# Side-chain recognition in a minibinder for a nucleotidyltransferase

The target was a nucleotidyltransferase.

Target sequence: MNWVVTGSLGFALQGVPVEPHDIDIQTDKEGAYEIERLFSEFVIKKVTFSSTEKIRSHFGALMIDGIKVEIMGDIQKKVNDEWEPPVDINRYKRFVQIEGMKIPVLDLEL

Starting binder: MSKKSFRSKIAKQMKAARKAAKKMAKRIMKRRRREEEDEEDERDYEVIVEILALILLAIALRNLQ

Modelled complex:
């Protein structure tokens, strides 16, 4: 499965001293549905293709122990009134090694 | 706080988070009521542990301020 954690927790894992809040996960479409399947008992919003004016993705959400987990598959941004191709998370993925875990994060230094 | 000190703090919290995440992941996998284990079950378990550890770490870091 191809995924990264981003947002405040992603920043904290990369050494930024911020307080983490919700969990933000970026993945591809297939990964979004797979995470929904793995955590089916915690789903508060089923994965579906969702769009705002400037961002669209296969979006879903979980709630686990009071923490909201937002999942965005194949996130696309609108630039100059056109939708760009899905963000290639493999290009910007970085691993943080911590306590025997290898955590994929979205690189801060893009 | 320095980046090295903050990273050491995260590492300590992750150790506890990983242990608790493994316990929670076993319960999630058990609720699936699978009779046989296979490679997909082991991969599923690993992904569940990773995401749960992040959730537990977030909770722990919020409680340290």
């Amino acid at each position: 499965m191809n995924w990264v954690v981003t947002g405040s927790l992603g920043f904290a894992l990369q050494g930024v001293p911020v307080e983490p809040h919700d969990i933000d996960i970026q993945t591809d479409k297939e990964g979004a549905y797979e995470i929904e399947r793995l955590f089916s008992e915690f789903v508060i919003k089923k994965v579906t293709f969702s769009s705002t004016e400037k961002i669209r993705s296969h979006f879903g959400a979980l709630m686990i122990d009071g923490i909201k987990v937002e999942i965005m598959g194949d996130i696309q941004k609108k630039v100059n009134d056109e939708w760009e191709p899905p963000v290639d998370i493999n290009r910007y993925k970085r691993f943080v090694q911590i306590e025997g875990m290898k955590i994929p994060v979205l690189d801060l230094e893009l | 706080m320095s980046k090295k000190s903050f990273r050491s703090k995260i590492a300590k919290q992750m150790k506890a988070a990983r242990k608790a995440a493994k316990k929670m992941a076993k319960r999630i996998m058990k609720r699936r009521r699978r009779e046989e284990e296979d490679e997909e079950d082991e991969r599923d378990y690993e992904v569940i542990v990773e995401i749960l550890a992040l959730i537990l770490l977030a909770i722990a870091l919020r409680n340290l301020q």

All structures and outcomes below were predicted by computer, with each effect judged by comparing modelled interfaces, and none was measured.

## 1. L54Y/A58N

In the binder's second helix, L54 lay against target W3, V5, L9 and I103, and A58 touched target P20. With both mutated, predicted affinity was lower than for the starting design. Y54 hydrogen-bonded to the backbone of target D24 but left I103, while N58 met target L9 and I23. Burying polar groups among hydrophobic side chains may have cost more than the new bond returned.

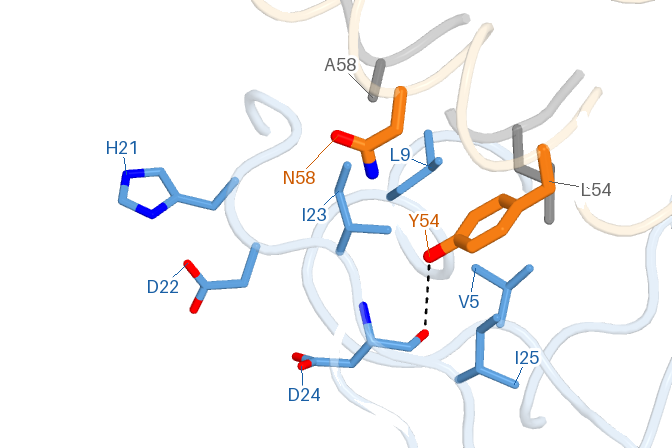
L54Y/A58N near target V5, L9, I23 and D24, with old side chains in gray, new ones in orange and target residues in blue. These views use one predicted model apiece and draw its polar contacts as dashes; the text counts only contacts that most of the models share.

## 2. V47F/L56F

Binder V47, also in the second helix, touched target M1 and L38, whereas L56 only grazed target D65. This candidate ranked higher and became the best design so far. F47 kept the valine's partners and added target W3, I35 and F39, suggesting that the ring filled a hydrophobic hollow. F56 remained peripheral, making F47 the likelier contributor, although neither mutation was tested alone.

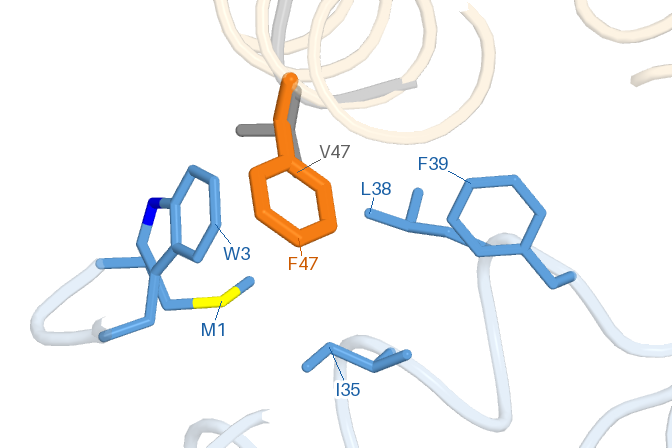
V47F among target M1, W3, I35, L38 and F39.

## 3. F6L/L54Q

F6, in the binder's first helix, covered target A12, G15, V16 and P17, while L54 now touched target W3, L9 and I103. The pair was predicted to be strongly deleterious. L6 retained only target G15, and Q54 only I103. Giving up a broad ring and placing an amide in nonpolar surroundings probably weakened separate parts of the interface.

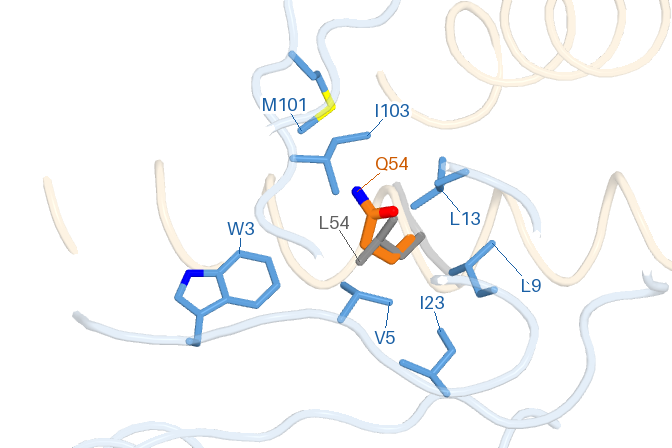
L54Q with target W3, V5, L9 and I103.

## 4. M14R/I55Y

Binder M14 rested on target I98, E99 and M101, and I55 on target I23, I64, I67 and V69. Predicted affinity fell far below that of the best design so far. R14 kept only target I98 and formed no salt bridge with E99. Y55 gained a hydrogen bond to target D65 but left I23 and V69, and binder F6 lost contacts too. Both mutated sites seemed better served by their original nonpolar side chains.

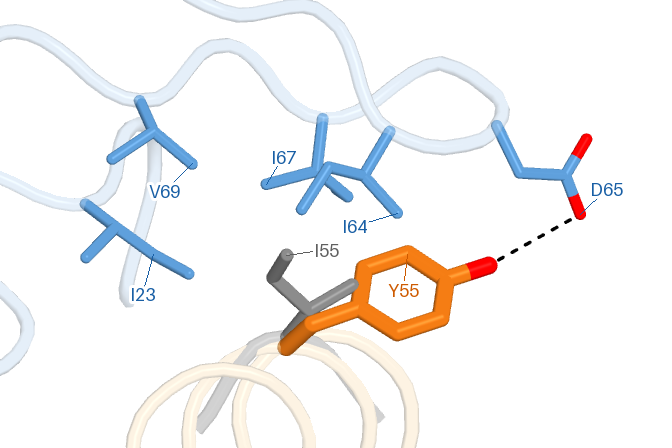
I55Y beside target I23, I64, D65, I67 and V69.

## 5. I10L/L54I

These mutations swapped isomers at binder I10, which touched target A12 and I98, and at L54, on target W3, L9 and I103. The candidate underperformed in silico. L10 lost target A12, I54 lost target L9, and binder F6 slipped from target A12, G15 and V16. Because size and hydrophobicity were conserved, altered branching was the likely cause.

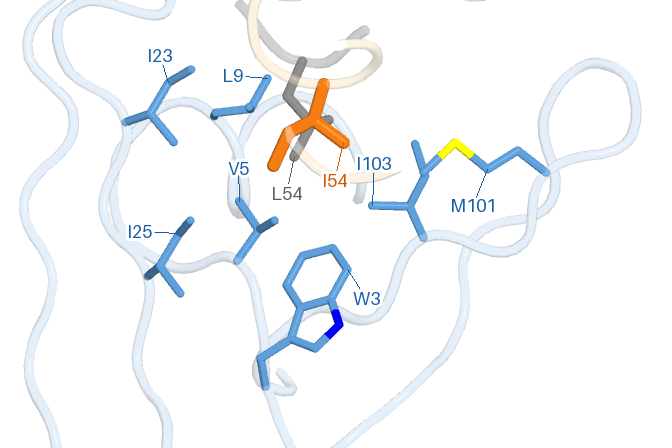
L54I with target W3, L9 and I103.

## 6. F47W/L54S

Binder F47, which spanned target M1, W3, I35, L38 and F39, was enlarged, and L54, on target W3, L9 and I103, was shortened. The combination was predicted to be neutral and was not carried forward. W47 reached target E34 but left W3 and F39, and S54 hardly touched its neighbors. The contacts did not explain this tolerance, which cautioned against treating L54 as indispensable.

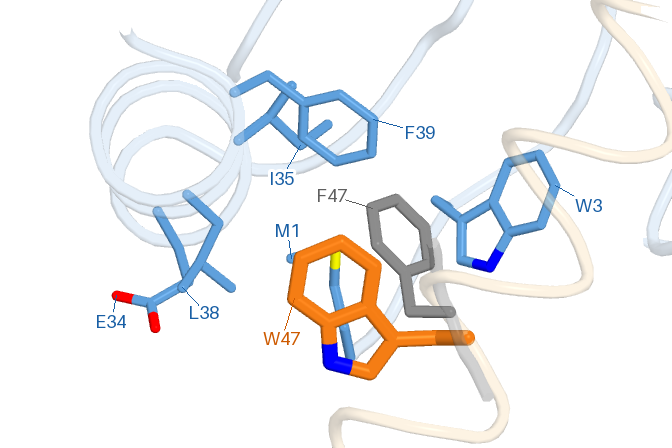
F47W among target M1, W3, E34, I35, L38 and F39.

## 7. K15E/L54F

The charge was reversed at binder K15, which lay against target E99, and a ring replaced L54 beside target W3, L9 and I103. The result ranked much lower. E15 had no stable partner, plausibly because target E99 repelled it. F54 added target V5 and I23, yet binder F6 again lost much of its patch, so extra local packing did not ensure a better overall fit.

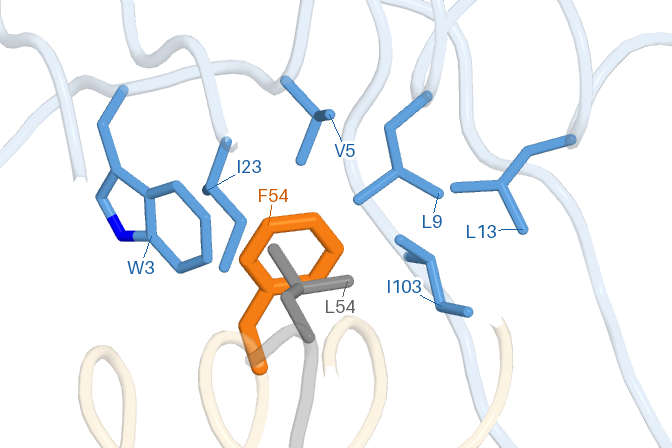
L54F with target W3, V5, L9, I23 and I103.

## 8. M14R/L57I

Binder M14, on target I98, E99 and M101, was mutated together with L57, which only brushed target L9 and L13. These changes were predicted to be severely damaging. I57 reached target I98, but R14 lost E99 and M101, and binder F6 was partly dislodged. The resemblance to candidate 4 pointed to their shared arginine, whose charged tip may fit poorly where methionine lay.

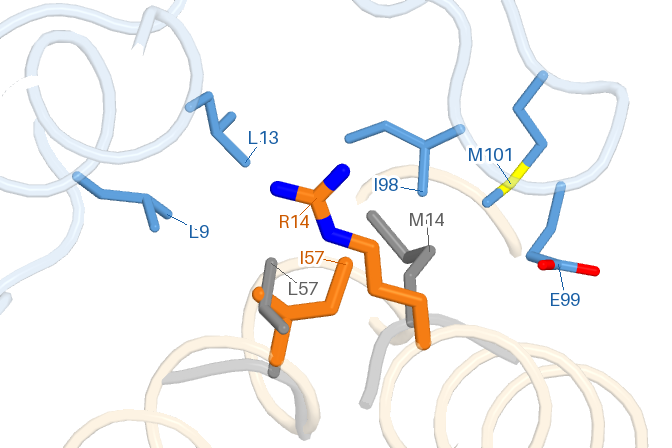
M14R/L57I near target L9, L13, I98, E99 and M101.

## 9. D44L/E50Y

Binder D44 formed a salt bridge with target R37, touched L38 and sat near the like-charged E34. Binder E50 lay against target W3 and M101. Replacing both acids left predicted affinity much lower. Y50 added target K102 and I103, including a hydrogen bond to the K102 backbone, but L44 kept only target L38. Losing the salt bridge may have outweighed any relief from repulsion.

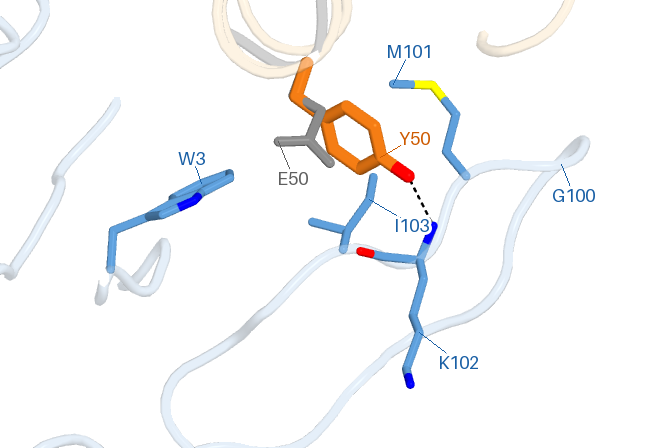
E50Y beside target W3, M101, K102 and I103.

## 10. I10T/I51Y

Binder I10 touched target A12 and I98, and I51 sat against the aromatic rings of target W3 and F39. The candidate ranked far below the best design so far. No reliable binding arrangement emerged, so its contacts could not be interpreted. Tyrosine may have been too bulky and polar for position 51, though the threonine could also have contributed.

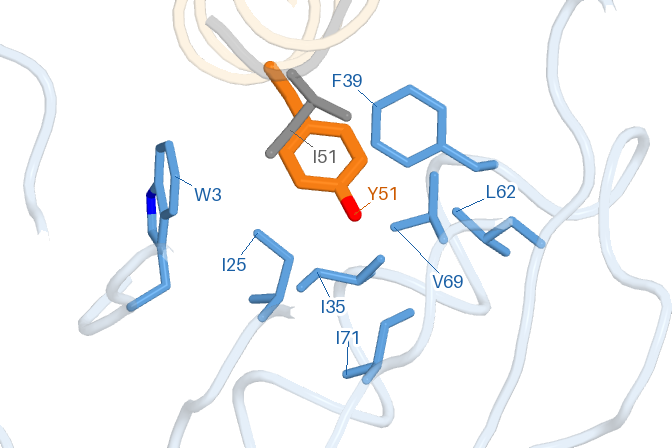
I51Y with target W3, I25, I35 and F39.

## 11. D44F/L54M

Here phenylalanine replaced binder D44, the salt-bridge partner of target R37, and methionine replaced L54, on target W3, L9 and I103. In silico, the pair underperformed by a wide margin. F44 touched target E34 and L38 without pairing with R37, and M54 lost target W3. As in candidate 9, a hydrophobic side chain seemed a poor substitute for the aspartate, although the accompanying mutation again clouded the inference.

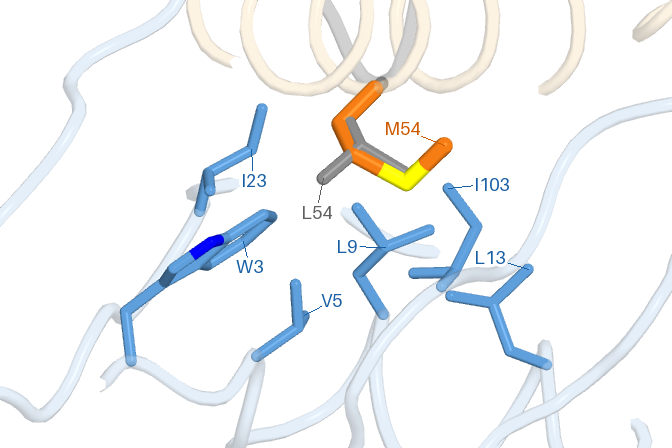
L54M with target W3, L9 and I103.

## 12. F6Y/R18N

Binder F6 covered target A12, G15, V16 and P17. Further along the first helix, R18 hydrogen-bonded to the backbone of target E99 and touched G100 and M101. Predicted affinity dropped sharply on mutating both. Y6 lost target A12, and N18 retained only target M101. Asparagine was probably too short to reach the backbone, and the added hydroxyl may have shifted the ring.

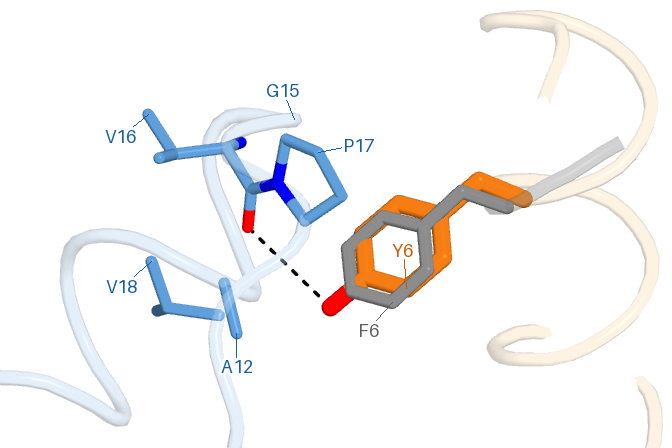
F6Y against target A12, G15, V16 and P17.

## 13. L57N/L61Y

Late in the binder's second helix, L57 lightly touched target L9 and L13, and L61 rested on target P20. This pair was predicted to be highly deleterious. N57 made no lasting contact, Y61 still touched only target P20, and binder I10 and E50 lost target I98 and M101, respectively. The local contacts explained little, though asparagine's low helix propensity may have mattered.

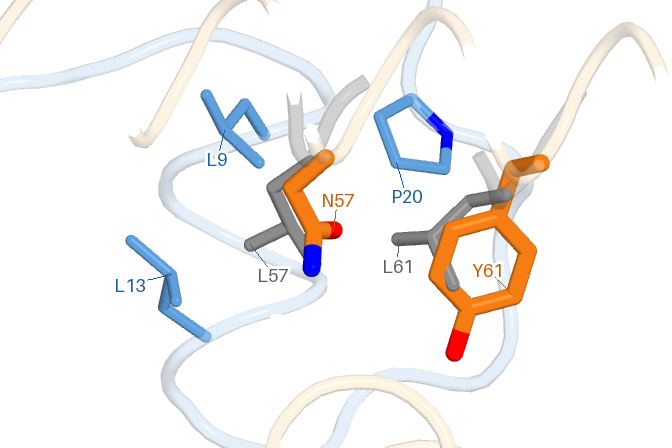
L57N/L61Y near target L9, L13 and P20.

## 14. R18K/A58V

Binder R18 bonded to the backbone of target E99 and touched G100 and M101, while the small A58 reached only target P20. The mutations were predicted to be advantageous, and this candidate became the best design so far. K18 preserved the hydrogen bond and the M101 contact. V58 engaged target L9, P20, H21, I23 and I67, probably filling spare room without the polar burden of the asparagine in candidate 1. Its contribution was not separated from that of K18.

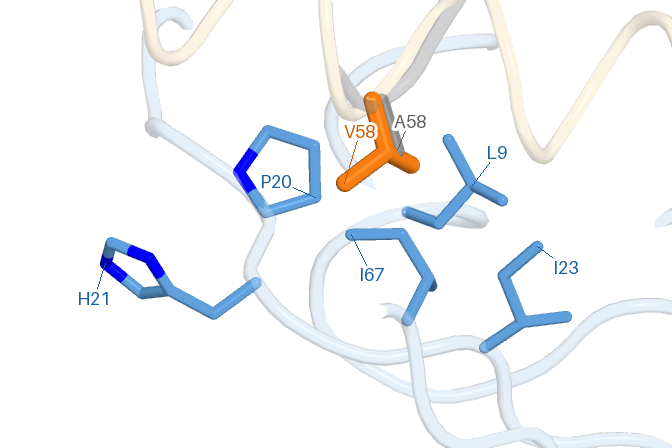
A58V among target L9, P20, H21, I23 and I67.

## 15. M24R/F47N

Binder M24 leaned on target F42, and F47 occupied the hollow lined by target M1, W3, I35, L38 and F39. Relative to candidate 14, predicted affinity was far lower. R24 traded target F42 for a salt bridge with D65, while N47 kept only target M1. The new ion pair apparently could not repay the lost hydrophobic packing.

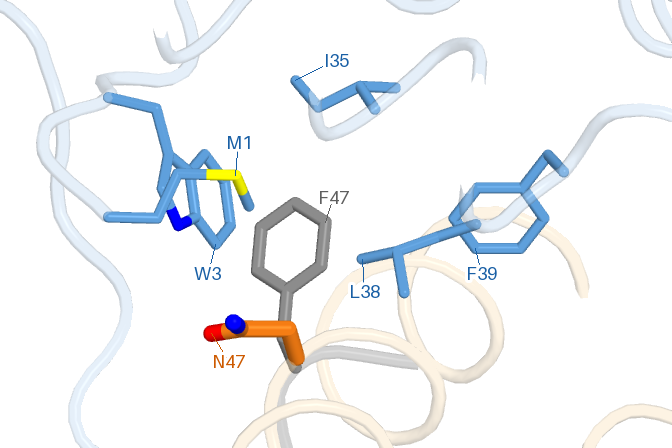
F47N with target M1, W3, I35, L38 and F39.

## 16. R7L/F47W

Binder R7 hydrogen-bonded to the backbone of target Q14 and touched G15. It was mutated along with F47, the ring between target M1, W3, I35, L38 and F39. The changes were predicted to be tolerated, without a clear gain, and candidate 14 was retained. L7 kept target G15 but lost the bond, and W47 exchanged target W3 for E34. Together with candidate 6, this suggested that position 47 could accommodate either large aromatic residue.

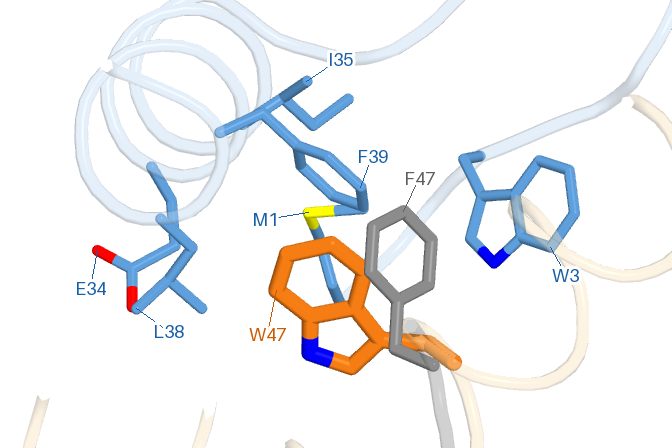
F47W beside target M1, W3, E34, I35, L38 and F39.

## 17. R32K/E50Y

Binder R32 hydrogen-bonded to target S40 and to the backbone of R37 and L38, despite the positive charge of R37. Binder E50 now touched target W3 and I103. The candidate ranked lower. K32 kept the backbone bonds but lost target S40, perhaps because lysine cannot spread its hydrogen bonds as widely as arginine. Y50 again bonded to the backbone of target K102 and broadened its packing, but neither candidate carrying it was favored.

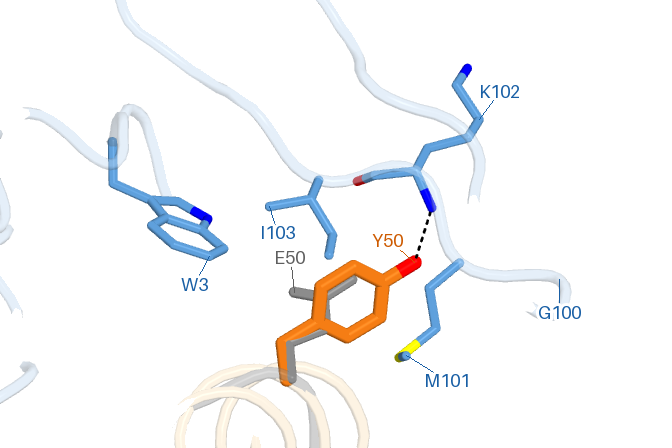
E50Y with target W3, M101, K102 and I103.

## 18. K3V/R62M

Near the binder's two ends, K3 skimmed target G15, and R62 only loosely approached target E19, H21, G66 and I67. Predicted affinity was essentially unchanged, and the mutations were not kept. V3 stayed marginal, while M62 settled against target E19 and H21. Both positions probably lay too near the rim to matter much.

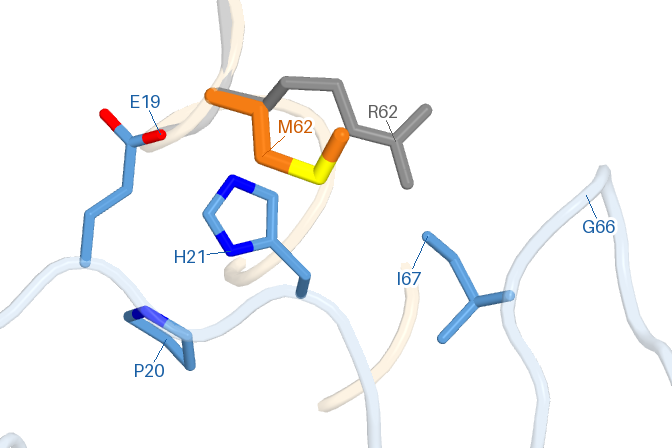
R62M near target E19, P20, H21, G66 and I67.

## The final design and the target's preferences

Candidate 14, carrying R18K/V47F/L56F/A58V, was the best overall. It ranked far above the starting design, and its interface was predicted with confidence.

Final binder: MSKKSFRSKIAKQMKAAKKAAKKMAKRIMKRRRREEEDEEDERDYEFIVEILALIFLVIALRNLQ

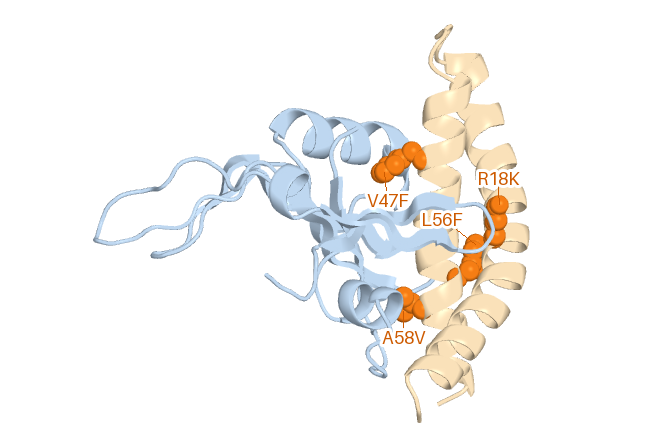
The final complex, with the target in pale blue, the binder in pale orange and side chains that differ from the start as orange spheres.

The predictions favored a largely hydrophobic face on the binder's second helix. Position 47 suited a large aromatic residue against target M1, I35, L38 and F39, and position 58 suited valine among target L9, P20, I23 and I67. Between them, I51 on target W3 and F39 and I55 on target I23, I64 and I67 were best left aliphatic. No candidate that replaced L54 ranked higher, although serine was tolerated alongside W47.

On the first helix, the predictions favored F6 over target A12 and G15 to P17, M14 on target I98 and M101, and M24 on target F42. They also favored keeping K15 beside target E99, a long hydrogen-bond donor at 18 for the E99 backbone, and R32 near target S40, along with the second helix's D44 opposite target R37.

Candidates fared poorly in silico when they put arginine at 14, glutamate at 15, hydrophobic residues at 44, asparagine at 47 or 58, or tyrosine at 50, 51 or 55. Since every mutation came paired with another, these assignments remained inferences. Overall, the predictions favored filling nonpolar hollows while preserving the existing packing and the key polar contacts around it.